The target is a DnaA N-terminal domain-containing protein from Bacteriovoracales.

Target sequence: MGYSTKQAEDRLKRSINHRLKEILNTERDNPVLKAQHSWSIVSEQLRFILGEEVHRQWFQKAKPLVLNNKILILQTHSTFAAQWINTHYQELVENLLKSQDRNLSCFFIAPKKTTRKSHFCSK

Starting binder sequence: MSRKERLRIFGELFSEALDLLEEGEESPLEILEKVKEIFEEAGMEEDIEDFAEAFYAVYKNLKEQQ

Here is the predicted structure of the unmutated complex.
């Protein structure tokens, strides 16, 4: 039989929390280390494809943060760099990642303490 | 919603979530509850678990460095 709407919402919250606890208890892959390894390969490929100067300008200072089963998140040295790379290079980087695993994509984020519009909405 | 727009929302929200974590006023779970609401409003419910997995991995890594 069906559950009430409140009971369904409570089960969803518990399921999310249970999944998070399972992730914390499973020590198979380290997503941060996976990001570093994957990026070392892709960064070298970018250096070959784009040349040393373009690579130094945009990618040399990028820091791989995390790689799960779907997305590599990288942090750039500036807000402008994140926007430029996401606009002009994201597809290239994604294609190189897909040669490692076809399910992968990527996104470049700005460094900390930027003054940008927030999805959390200020009050 | 296009794949590119979903990716942009995911990445931008991830950056904002990291900023909140660094400010130290909210726990990772409190932040993820906010993310969940935003993803639900955006029709991105299927991305919540992937976001949470990635976010917690970064959080663990930051705590281990301290």
């Amino acid at each position: 039989m069906g559950y009430s709407t409140k009971q369904a919402e409570d089960r969803l919250k518990r399921s999310i929390n249970h999944r998070l606890k399972e992730i914390l208890n499973t020590e198979r892959d380290n997503p941060v280390l996976k990001a570093q390894h994957s990026w070392s390969i892709v960064s070298e490929q970018l250096r070959f494809i784009l040349g040393e100067e373009v690579h130094r300008q945009w990618f040399q200072k990028a820091k791989p943060l995390v790689l799960n089963n779907k997305i590599l998140i990288l942090q750039t040295h500036s807000t402008f760099a994140a926007q430029w790379i996401n606009t002009h290079y994201q597809e290239l980087v994604e294609n190189l990642l897909k040669s490692q695993d076809r399910n992968l994509s990527c996104f470049f984020i700005a460094p900390k303490k930027t003054t940008r519009k927030s999805h959390f909405c200020s009050k | 919603m296009s794949r590119k727009e979903r990716l942009r929302i995911f990445g931008e929200l991830f950056s904002e979530a990291l900023d909140l974590l660094e400010e130290g006023e909210e726990s990772p779970l409190e932040i993820l509850e906010k993310v969940k609401e935003i993803f639900e409003e955006a029709g991105m419910e299927e991305d919540i678990e992937d976001f949470a997995e990635a976010f917690y991995a970064v959080y663990k890594n930051l705590k281990e460095q301290q």

Every structure here is modelled and every outcome is a computed prediction, not a measurement.

What happens when the starting binder, our first template, takes R3P in helix 1?

Prediction: Binding is expected to be weaker. R3 forms a salt bridge with the target's E94, whereas proline keeps no steady contact. Proline also lacks a backbone NH and restricts the chain, so the cost may lie in disturbing the start of the helix.

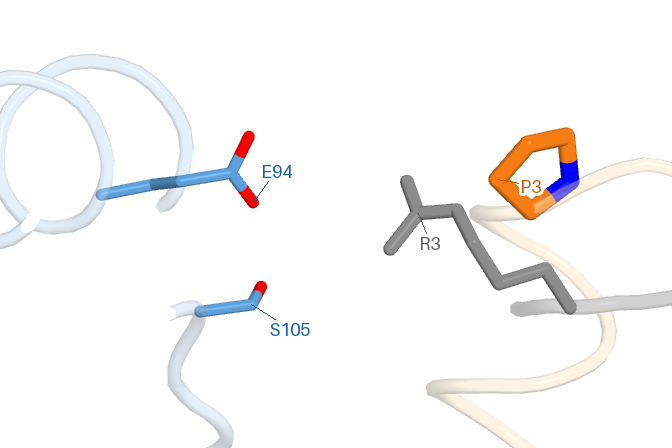
R3P near target E94 and S105, with the old side chain gray, the new one orange and target residues blue. Each close-up shows one of several predicted models, with close polar atoms joined by dashes; the text goes by what most predictions agree on, which may be fewer bonds.

How does L62E, in helix 3, compare with the template?

Prediction: Predicted binding is stronger, and this mutant becomes the template. L62 has no lasting target contact, while glutamate just reaches the target's K112, and the binder's E22 stops packing against that lysine. An acid near a positive charge plausibly helps.

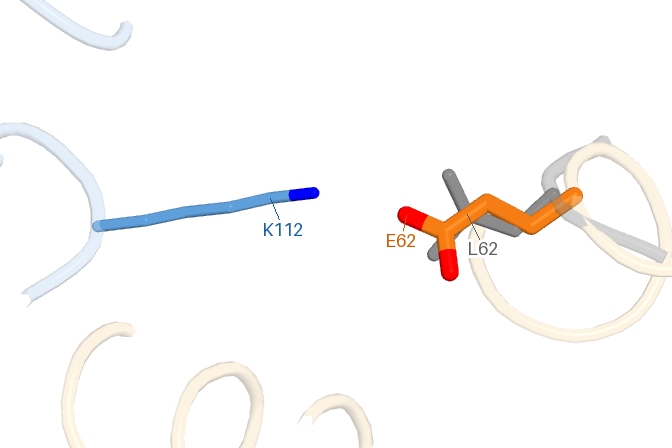
L62E with target K112.

What does F10L do in helix 1?

Prediction: The modelled binding is far weaker. F10 rests against the target's I71 and I73, but leucine meets target F107 instead. Both side chains are hydrophobic, which suggests that the isoleucines favor the size and shape of the ring.

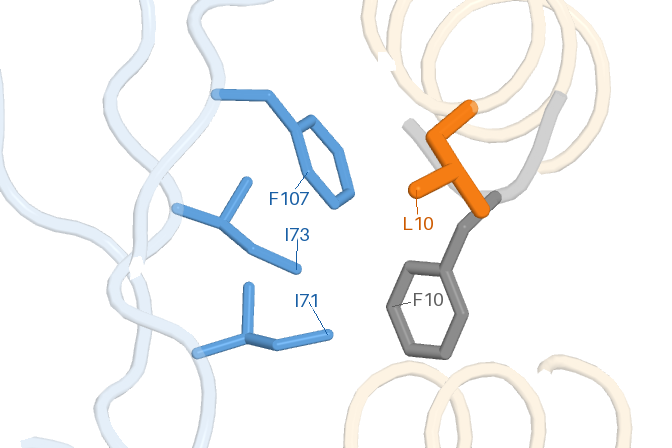
F10L with target I71, I73 and F107.

What follows from Y56N in helix 3?

Prediction: Predicted binding is about the same, so the template stays. Tyrosine lies against the target's L20, whereas asparagine hydrogen-bonds to the backbone of target I23 and packs against L24. The binder's P28 and L32 also gain contact with target L24, and its K36 with target I16, to no net benefit.

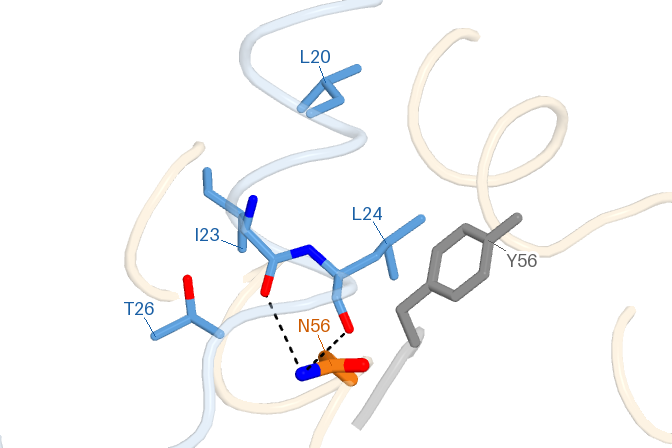
Y56N with target L20, I23, L24 and T26.

And L29Q, in helix 2?

Prediction: This mutant has stronger predicted binding and is carried forward. Neither leucine nor the more polar glutamine holds a steady contact with the target. The binder shifts its pose, but no contact at this position explains the gain.

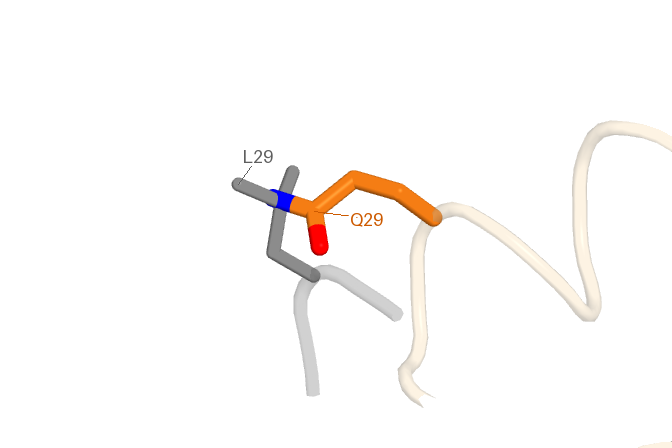
L29Q, with no target residue close enough to be drawn.

Where does E23Q, in helix 1, leave the design?

Prediction: Computed binding hardly changes, and the edit is not kept. Glutamate has no stable target contact, while neutral glutamine grazes the target's T115 and R116. The binder's D19 also gains a hydrogen bond to the backbone of target K113, but these additions apparently count for little.

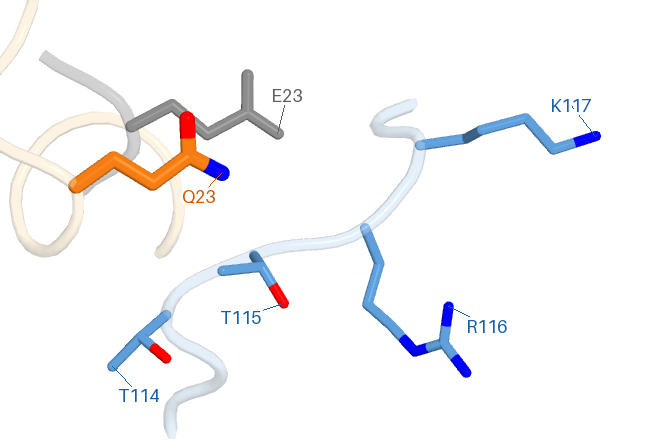
E23Q with target T114, T115, R116 and K117.

What is the effect of L18V in helix 1?

Prediction: The model gives much weaker binding. Leucine lightly touches the target's L65 and I109, and the shorter valine reaches neither. The salt bridge that the template's E62 now makes with target K112 also disappears. Valine branches close to the backbone and suits helices less well, so it may unsettle more than its own contacts.

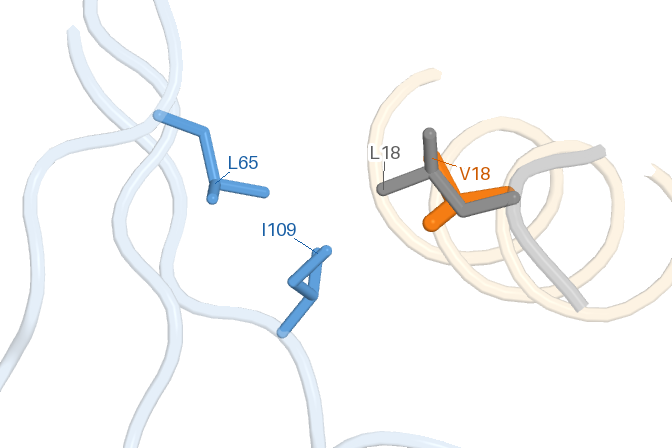
L18V with target L65 and I109.

How does the binder respond to G11S in helix 1?

Prediction: Predicted binding becomes far weaker. Glycine sits just within reach of the target's F107 and I109, whereas serine hydrogen-bonds to target N86 in a shifted pose. Having no side chain probably lets the helix lie close to this hydrophobic strand, and the new bond does not compensate.

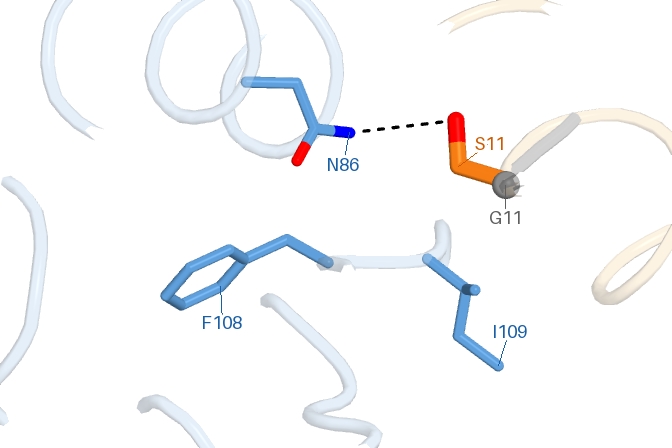
G11S with target N86, F108 and I109, the old binder laid onto the new pose.

What about F14I, also in helix 1?

Prediction: Much weaker binding is computed. F14 packs against the target's V66 and I73, while isoleucine only skims target I73 and I109. The pose moves and two salt bridges vanish, binder K4 to target E91 and binder E62 to target K112. The ring likely fills a space that isoleucine cannot, helping to seat the binder.

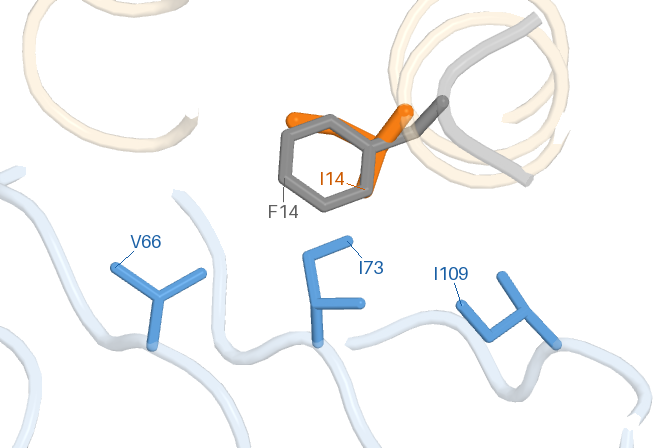
F14I with target V66, I73 and I109.

How does A54M, in helix 3, fare?

Prediction: Modelled binding is stronger, making this the new template. Alanine contacts only the target's V66, while methionine extends to N68 and I71 as well. The binder's F10 loses contact with target I73, and its D50 gives up a backbone hydrogen bond to target N68 and packing against K70. The wider coverage of a long, flexible, hydrophobic side chain seems to outweigh those losses.

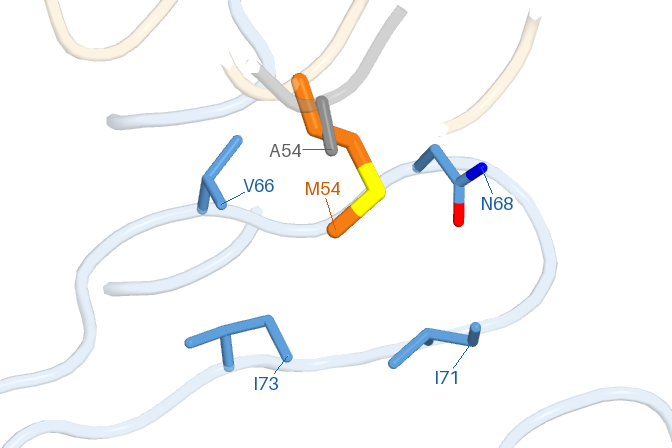
A54M with target V66, N68, I71 and I73.

What if that position then takes M54T?

Prediction: The mutant has weaker predicted binding. Threonine keeps the contact with target V66 and hydrogen-bonds to N68, but no longer packs against N68 or I71. Like alanine, it is short, which suggests that reach matters more here than a polar bond.

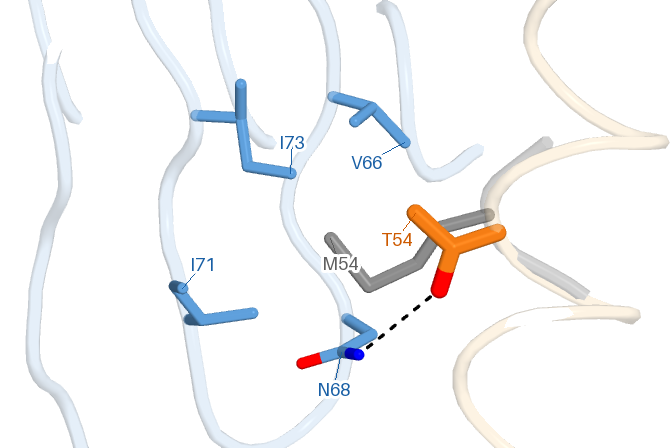
M54T with target V66, N68, I71 and I73.

What does F14I do now that the template carries M54?

Prediction: Binding is again predicted to be weaker, though by less than before. The ring's packing against target V66 and I73 gives way to glancing contact with I73 and I109. Methionine on the same patch does not appear to replace the phenylalanine.

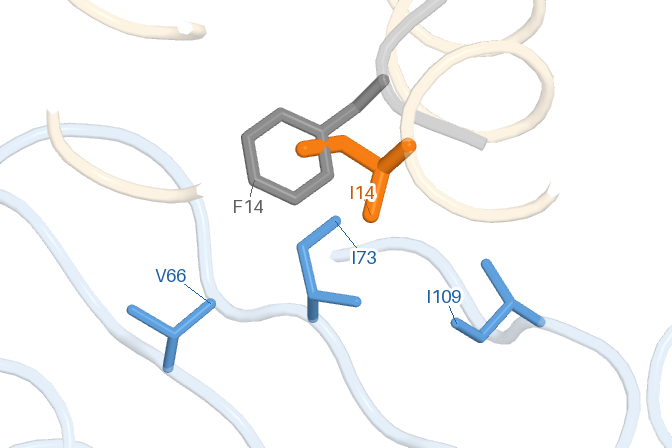
F14I in the M54 template, with target V66, I73 and I109.

What comes of K4F in helix 1?

Prediction: Expected binding stays level, and the template is unchanged. Lysine hydrogen-bonds to the target's Q90, whereas phenylalanine leans on Q90 and F107. Polar and nonpolar contacts seem to trade evenly here.

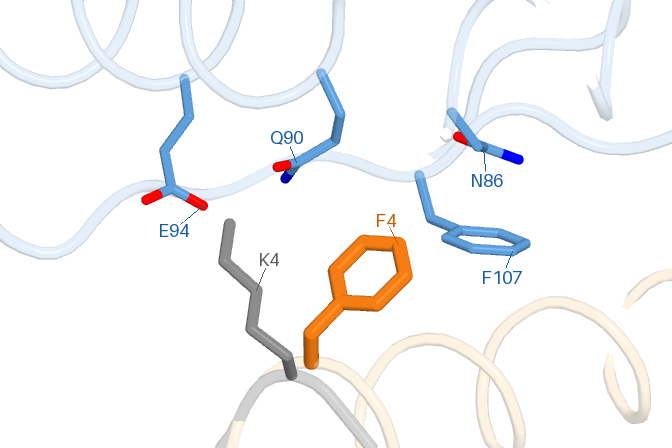
K4F with target N86, Q90, E94 and F107.

How does R3K, next door, compare?

Prediction: There is no real change in predicted binding, so arginine stays. Its salt bridge to target E94 is lost, and lysine sits near the like-charged target K98. The bridge therefore looks dispensable, and the earlier cost of R3P more likely comes from proline itself.

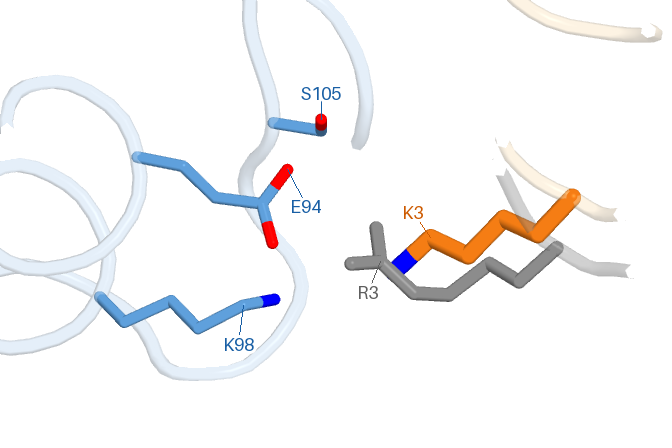
R3K with target E94, K98 and S105.

What happens with F10R in helix 1?

Prediction: Computed binding turns weaker. Phenylalanine packs against the target's I71, which arginine scarcely touches. The binder's M54 picks up target I73, but its D50 loses a salt bridge to target K70. Neither this charged chain nor leucine seems to match the ring's fit on the hydrophobic strand.

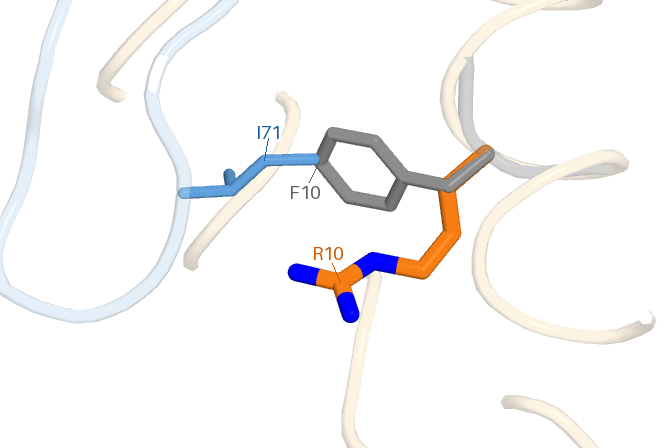
F10R with target I71.

And E53D, in helix 3?

Prediction: The mutant and the template are about equal in modelled binding, and the template stands. Glutamate brushes the target's N68, while the shorter aspartate has no steady contact. So faint a touch probably contributes little.

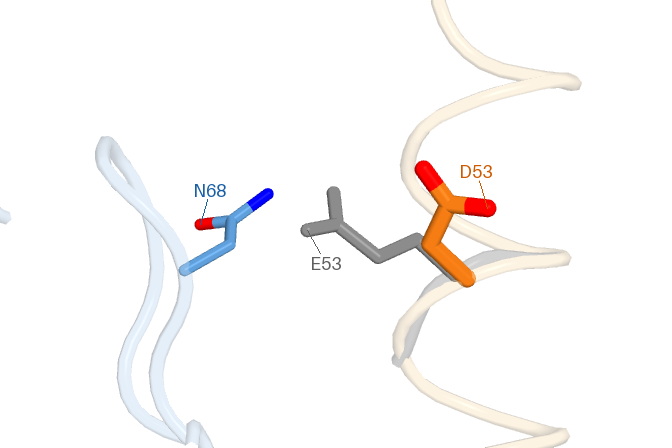
E53D with target N68.

What does N61E do in helix 3?

Prediction: Predicted binding is essentially unchanged, and the edit is not adopted. Asparagine and glutamate both rest against the target's V32, so the contact appears indifferent to the added charge.

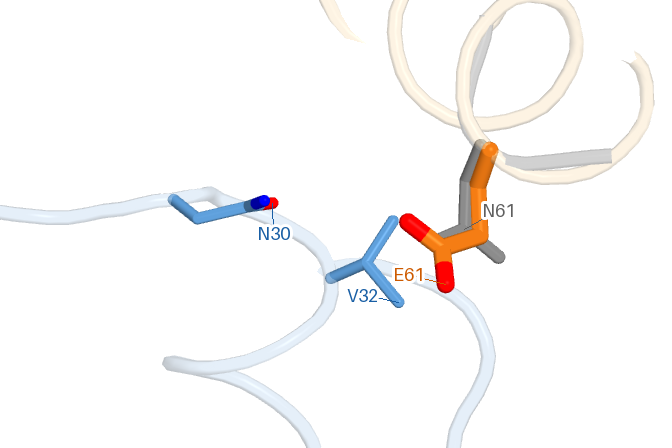
N61E with target N30 and V32, the old binder laid onto the new pose.

The best design overall carries L29Q/A54M/L62E. Its predicted binding is far stronger than that of the starting binder, and its interface is modelled with confidence.

Final binder sequence: MSRKERLRIFGELFSEALDLLEEGEESPQEILEKVKEIFEEAGMEEDIEDFAEMFYAVYKNEKEQQ

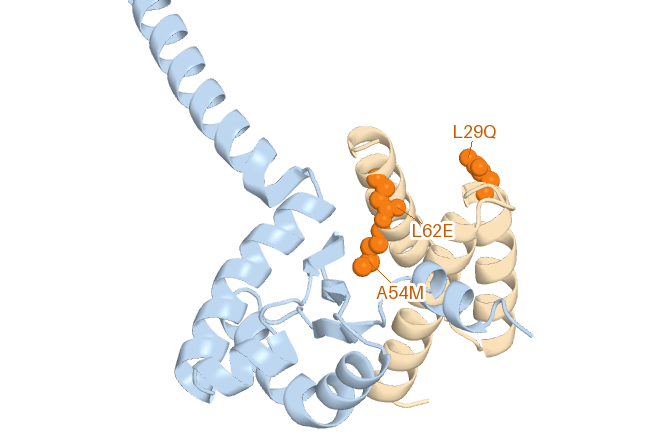
The final complex, with the target pale blue, the binder pale orange and side chains that differ from the start as orange spheres.

The predictions favor a binder whose helices 1 and 3 cover the target's hydrophobic strand residues V66, I71, I73, F107 and I109. On the binder, that means phenylalanine at 10 and 14, glycine at 11, leucine at 18 and a long hydrophobic side chain, methionine, at 54. Around this core, they favor an acid at binder position 62, which joins E22 in pairing with target K112, while the binder's D50 pairs with target K70. Glutamine is preferred to leucine at binder position 29, for reasons the contacts do not reveal.

Binder positions 4, 23, 53, 56 and 61 each tolerate the edit tried, and position 3 accepts lysine but fares less well with proline. The changes to avoid, by these predictions, are replacing either aromatic ring, adding a side chain at 11, and shortening 18 or 54, even when the edit brings a new hydrogen bond.